# Fitting a nanobody to a bacterial MPN domain

A binder at this site has to deal with greasy and charged side chains lying close together. The target, a bacterial MPN domain-containing protein, presents leucines, isoleucines and a phenylalanine among acidic and basic groups. Covering the hydrophobic ones can pay, but burying a charge without a partner has a cost.

The target sequence: MVHSVLHHCFRMSCGASRSCIVKKDVSPLNSSQMKKQATYISDTPIKESSQAAGFLHEDLRALDHEESWVLFLNAANMPLTKKMITVGTIMSAPIDHRRIVKEALNCNATAIILFHNHPSGNPRPSTADIKETEKLRNACSLFDISLLDHIIVADKSYYSFAEESQNQF

The starting nanobody, 118 residues long: QVQLVESGGGLVQPGGSLRLSCVDSRSGLTFYDMNWYRQAPGKERELVAALSNTGRTNYADSVKGRFTISRDNAKNTVYLQMRDLKPEDTAVYYCNLERMLSRGEGPWGQGTQVTVSS

The two are predicted to dock like this:
């Protein structure tokens, strides 16, 4: 993907088409809006794990199976897009590092947050969760992509690896 | 509260070497940027070395080529390897962990004294 300040070539957010989210001023494209080529799924940067957990709470809390998702962010911690990466437990369907890195590069993400859910209602990480988290961090670091957190979602609670704590929603 | 424990300081002759350690047994290092600072008597605390979560390093000009920051995630330890020490390196050295997502910074330790003199 070619990235520039001006809208002269194909520049889009991670995995998304050429759509742009325009702020409250909804007039047709003008010169200032032509400089905002990225698509964001929120206008608010992620500054703590509770904000991140909210992005996938409803998507994950009630599943009867495990899924792994990634939230992609830019250098200002602005959420660019979210994508499901795998279906299944981390043991049976390991995190696809190649796909995560590919998607991050495609949307110019410099940071990611990993999510998965525990249908049991216990969000505490397993040994496999811990091991896979470190593997993903190492893989992303080769491309200067930061793993900001890993959040395990259960029905009414989540665990944040970065905070090393379980919290209620 | 979690506290960092620095160690490895001491008295050393000019040209000598020391390795400082900073340990936090209750926190993983996976989600932090790591920093070493120093403060000489009557001076402001200054950044000496930084190691990002992705492995990028940055050093103060005065220590480039002599100091190396590293980490051992299995031991939850950050190191500062200091070589070719000079009298102007005399200071209390502090480690600091800065959480990448949360704006709240990680803890500071009590520091470890490094004294370079004959």
């Amino acid at each position: 993907m070619v990235h520039s300040v001006l809208h002269h070539c194909f520049r889009m957010s991670c995995g998304a088409s050429r759509s742009c989210i325009v702020k409250k001023d909804v007039s047709p494209l003008n010169s200032s809006q032509m400089k905002k080529q990225a698509t964001y799924i929120s206008d608010t940067p992620i500054k703590e794990s509770s904000q991140a957990a909210g992005f996938l709470h409803e998507d994950l809390r009630a599943l009867d199976h495990e899924e792994s998702w990634v939230l992609f962010l830019n250098a200002a911690n602005m959420p660019l897009t979210k994508k499901m990466i795998t279906v299944g437990t981390i043991m049976s369907a390991p995190i696809d590092h190649r796909r995560i890195v590919k998607e991050a590069l495609n949307c110019n993400a410099t940071a990611i947050i990993l999510f998965h859910n525990h249908p049991s209602g216990n969000p505490r990480p397993s040994t496999a969760d811990i091991k896979e988290t470190e593997k993903l961090r190492n893989a992303c670091s080769l491309f200067d992509i930061s793993l900001l957190d890993h959040i395990i979602v259960a029905d009414k609670s989540y665990y944040s690896f970065a905070e090393e704590s379980q919290n209620q929603f | 509260q979690v506290q960092l424990v620095e160690s490895g300081g001491g008295l050393v002759q000019p040209g000598g070497s020391l390795r400082l350690s900073c340990v936090d047994s209750r926190s993983g290092l996976t989600f932090y940027d790591m920093n070493w600072y120093r403060q000489a008597p009557g001076k402001e605390r200054e950044l000496v070395a930084a190691l990002s979560n992705t492995g990028r390093t940055n050093y103060a000009d005065s220590v480039k080529g002599r100091f190396t920051i590293s980490r051992d995630n299995a031991k939850n330890t950050v190191y500062l390897q200091m070589r070719d020490l000079k009298p102007e390196d005399t200071a209390v050295y502090y480690c600091n962990l800065e959480r990448m997502l949360s704006r709240g910074e990680g803890p500071w330790g009590q520091g470890t004294q490094v004294t370079v003199s004959s």

All structures here are models, and every verdict on binding is computed from them, not measured. Numbering runs sequentially along each chain, with no antibody scheme.

At the start, the binder's CDR1 meets target E134, R137, E164 and a patch around L147 and F161. CDR2 lies along the target from R137 to S146, while CDR3 reaches target I46, E48 and L148.

## M100→L

Computed binding goes up with M100→L, making this the best design so far. Both side chains rest against target L148 from CDR3, but leucine is branched and less flexible, so it may settle there at lower cost. Binder R103 also gains a salt bridge to target E48.

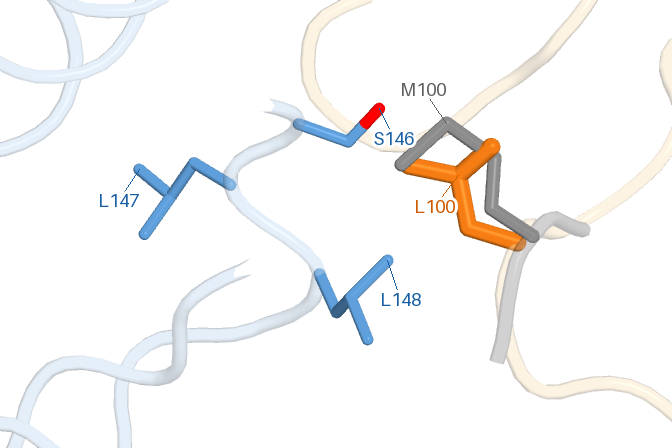
M100→L beside target S146, L147 and L148, with the old side chain gray, the new one orange and target residues blue. The close-ups each come from a single predicted structure, whose polar contacts are dashed; a bond that most other predictions lack is treated as absent in the text.

## E98→D, L100→M and R103→F

This variant falls far behind in the prediction and has no reliable pose. Binder E98 had no steady target contact, position 100 returns to the less favored methionine, and phenylalanine cannot replace R103's salt bridge with target E48. The blame cannot be divided among them.

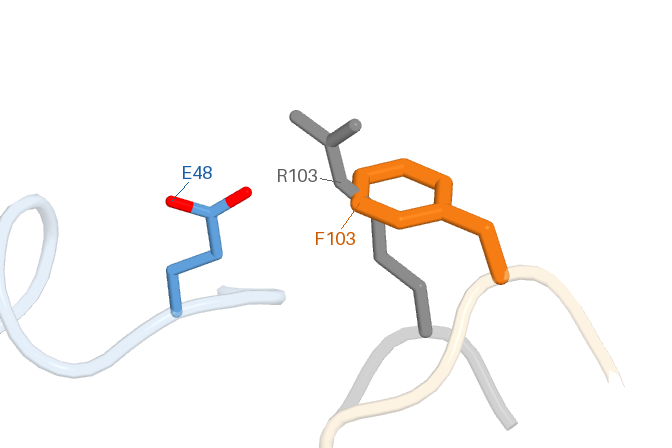
R103→F near target E48, with the variant laid onto the earlier pose.

## R26→A, F31→Y and T54→S

Together these are predicted to diminish binding sharply, leaving the pose uncertain. Binder R26 only grazed target E164, but F31 filled the patch around target L147, L148 and F161, where tyrosine's hydroxyl might be hard to accommodate. Serine also lacks the methyl group of T54, which lay against target S141, D144 and S146. L100 alone remains the change carried forward.

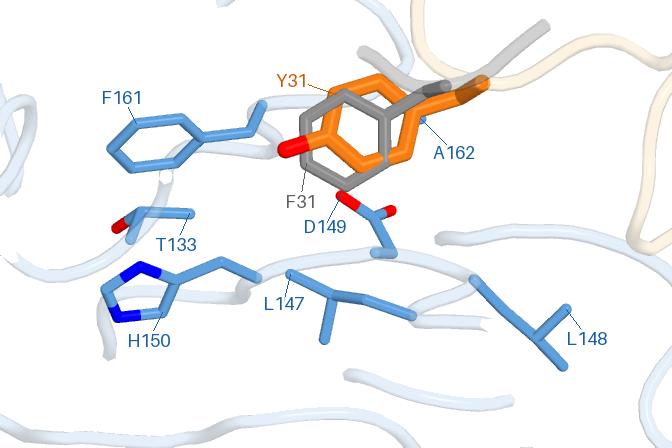
F31→Y among target residues including L147, L148, F161 and A162.

## F31→I, R56→E and R103→K

Computed binding drops steeply, and the model finds no convincing placement. Binder R56 formed a salt bridge with target D144, so glutamate plausibly turns attraction into repulsion. Isoleucine reshapes the side chain facing the hydrophobic patch, and lysine keeps the charge that paired with target E48 but alters its geometry. Any of these could contribute.

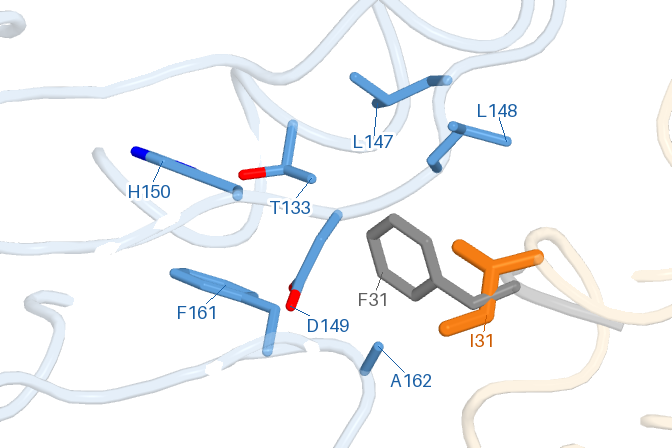
F31→I near target L147, L148 and F161, with the variant laid onto the earlier pose.

## T30→I

Predicted binding holds level with T30→I, which is not kept. In CDR1, threonine hydrogen-bonded to target E134 and touched R137; isoleucine contacts both without the bond. Nearby binder residues 26 to 28 engage target E164 more, while L101 loses touch with target K47. The gains and losses may cancel.

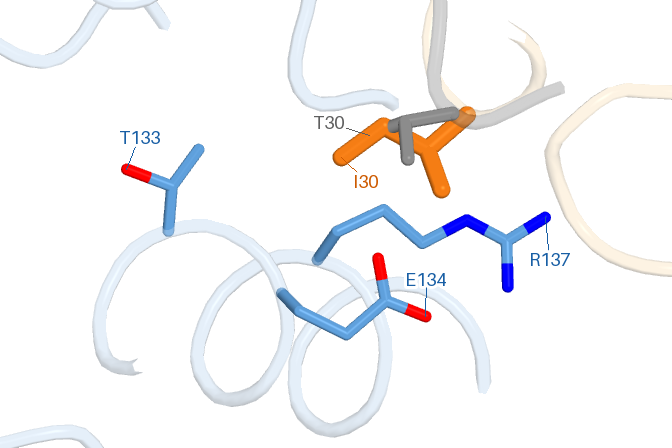
T30→I beside target T133, E134 and R137.

## G55→D

G55→D is predicted to stabilize the complex and joins L100 in the best design so far. The CDR2 glycine had no steady contact, and the aspartate only brushes target R137 and S141. A negative charge near that arginine is a likely benefit, even without close packing.

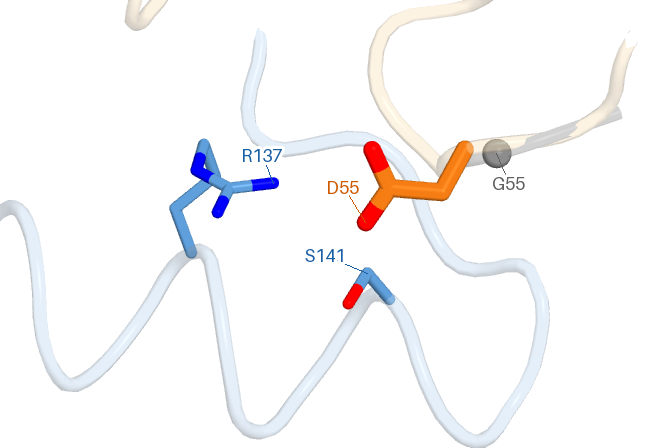
G55→D near target R137 and S141.

## T30→I with D55 in place

On this background, T30→I leaves computed binding essentially unchanged, and threonine stays. The hydrogen bond to target E134 again gives way to nonpolar contact with E134 and R137, while binder R26 moves against target E164.

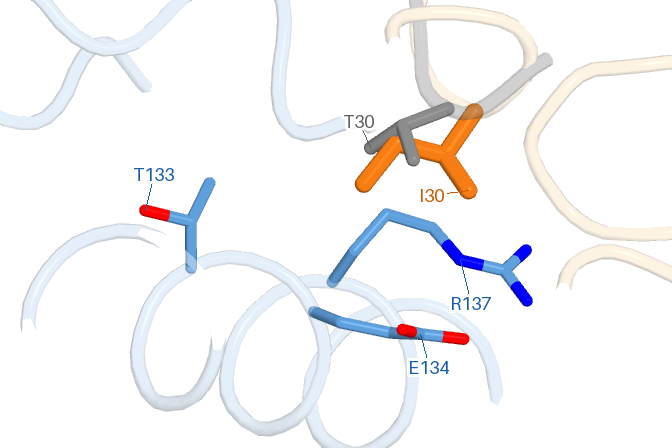
T30→I near target T133, E134 and R137, with the old binder laid onto the new pose.

## G104→S

The G104→S variant comes out ahead in the prediction and is carried forward. Neither residue touches the target steadily, but binder L101 gains a backbone hydrogen bond to target N77. Serine allows fewer backbone conformations than glycine, so it may help indirectly by shaping CDR3.

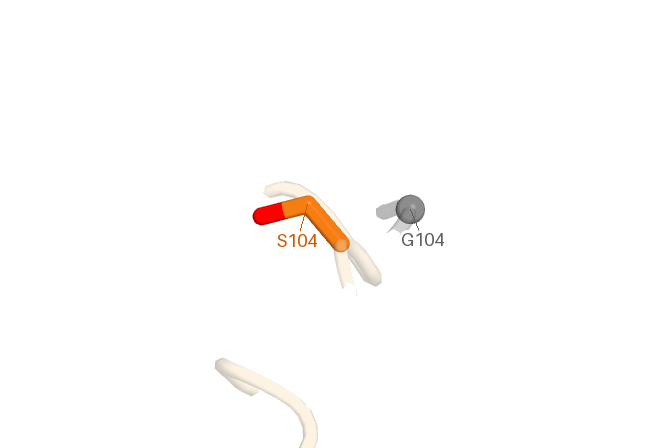
G104→S, with no target residue close enough to draw.

## E105→P

E105→P makes no appreciable difference to predicted binding and is set aside. This CDR3 position has no steady target contact before or after. Proline's rigidity evidently offers no net advantage here.

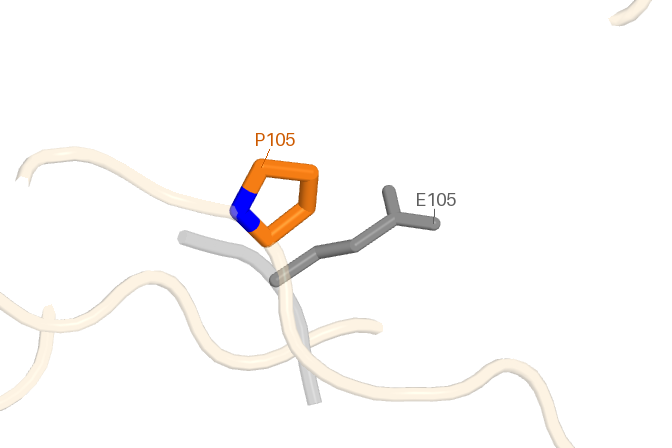
E105→P, with no target residue within drawing range.

## T30→I with D55 and S104 in place

The prediction is neutral for T30→I here too, so the design stays as it is. Isoleucine now touches only target R137. Binder N53 loses its packing against that arginine, and N73 its hydrogen bond to target E134. The contacts do not explain why these losses cost so little.

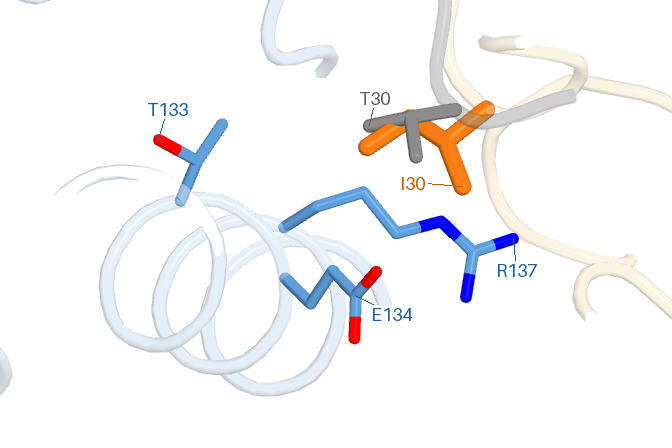
T30→I alongside target T133, E134 and R137.

## R26→D, D55→M and L101→D

This combination is predicted to destabilize the complex severely, and the nanobody adopts a different pose. In the best design so far, D55 forms a salt bridge with target R137, and L101 nestles against target I46, K47, E48 and L148.

In the variant, M55 ends up at target E164, D101 hydrogen-bonds to target T110 and S146, and D26 has no steady partner. Losing an ion pair while putting a charge at a hydrophobic contact probably undermines the original arrangement.

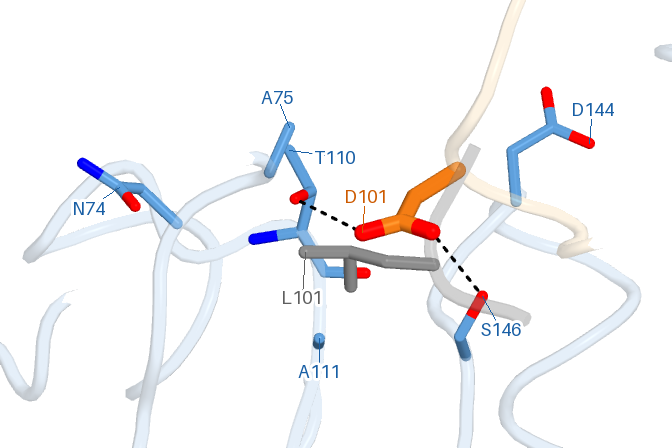
L101→D near target T110 and S146, with the old binder laid onto the new pose.

## N53→F

N53→F alone sends computed binding far down. The CDR2 asparagine lay against target R137, bonded to it through a backbone hydrogen bond, and also hydrogen-bonded to the backbone of target L147. Phenylalanine instead meets target I130 and E134.

The pose shifts, breaking binder D55's salt bridge and pulling T54 off target I145 and S146. A compact polar side chain seems to hold this loop in register in a way that a bulky ring cannot.

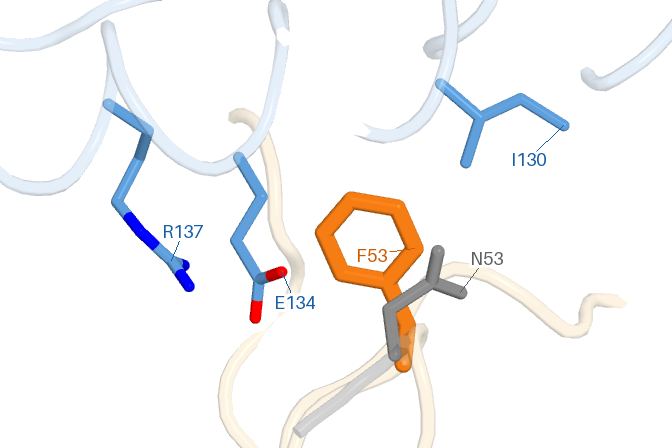
N53→F near target I130, E134 and R137, with the old binder laid onto the new pose.

## D55→G, E98→Q and L100→M

These substitutions come out behind in the prediction. Glycine gives up the salt bridge to target R137, M100 still touches target L148, and Q98, like the glutamate, has no steady contact. Binder N53 and T54 also lose some of their hold. Undoing two earlier gains could account for the decline, leaving the effect of Q98 unknown.

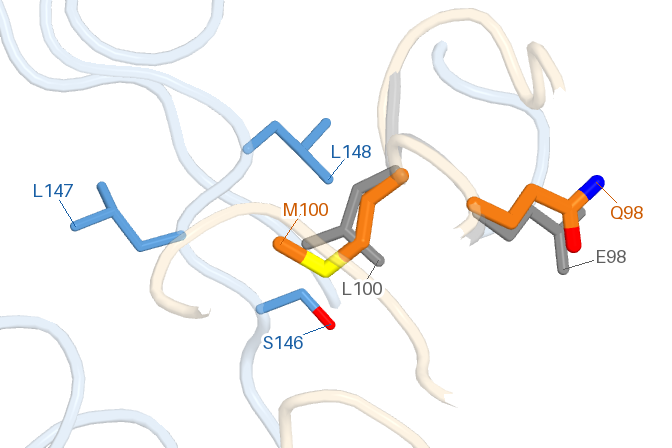
L100→M and E98→Q, shown with target S146, L147 and L148.

## G28→F, T30→H and F31→L

This CDR1 variant is predicted to boost binding and becomes the best design so far. Binder F28 keeps glycine's backbone hydrogen bond to target E164 and adds packing against target T133, E134, F161 and E164. H30 leans on target E134 and R137 without threonine's hydrogen bond. The smaller L31 retains target L147, F161 and A162 but releases T133, L148 and D149.

Elsewhere, binder S102 gains a backbone-to-backbone hydrogen bond with target K47, and N73 loses its bond to target E134. The new ring may complement the smaller leucine, though no substitution can be credited separately.

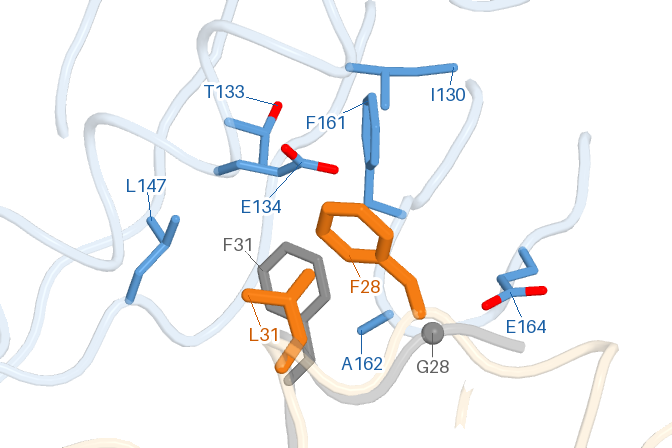
F31→L and G28→F among target residues including T133, E134, L147, F161 and E164.

## S52→Q, D55→Y and L100→Y

Predicted binding falls heavily, and no trustworthy pose emerges. Tyrosine removes the charge that paired binder D55 with target R137. The other tyrosine may crowd target L148, where leucine fitted, and glutamine enlarges position 52, which had no steady contact. Their individual effects remain unresolved.

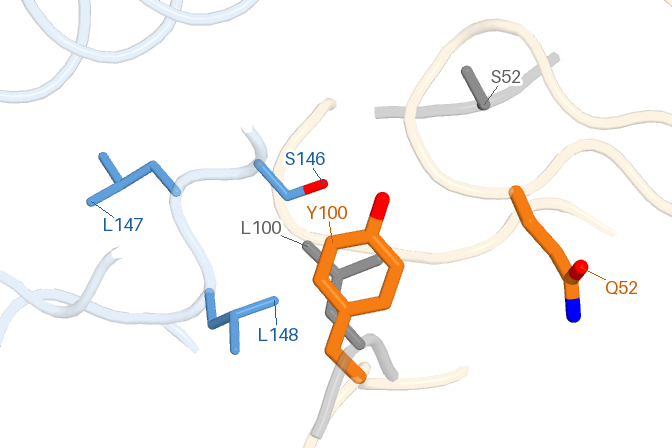
L100→Y and S52→Q, shown with target S146, L147 and L148.

## What this target wants from a binder

The best design overall carries G28→F, T30→H, F31→L, G55→D, M100→L and G104→S. It comes out far ahead of the start in the prediction, with a confidently modelled interface.

Its sequence: QVQLVESGGGLVQPGGSLRLSCVDSRSFLHLYDMNWYRQAPGKERELVAALSNTDRTNYADSVKGRFTISRDNAKNTVYLQMRDLKPEDTAVYYCNLERLLSRSEGPWGQGTQVTVSS

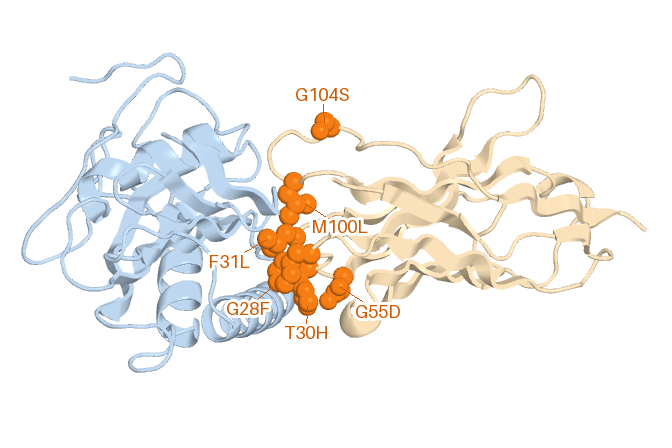
The final complex, with the target pale blue, the binder pale orange and side chains that differ from the start as orange spheres.

The predictions favor hydrophobic cover for the target's nonpolar patches. In CDR1, F28 and L31, introduced together with H30, cover the surface around target F161; position 30 also tolerates threonine or isoleucine. In CDR3, leucine is preferred to methionine at 100, L101 spans target I46 and L148, and serine at 104 appears to support the loop.

In CDR2, they favor polar, charge-matched residues: asparagine at 53, T54 along target S141 to S146, an acid at 55 for target R137, and arginine at 56 for target D144. The final model also pairs binder R99 with target E163.

The clearest thing to avoid is a bulky ring at 53. Removing the acid at 55, reversing the charge at 56 and putting an acid at 101 also look risky, although those warnings come from variants with several substitutions.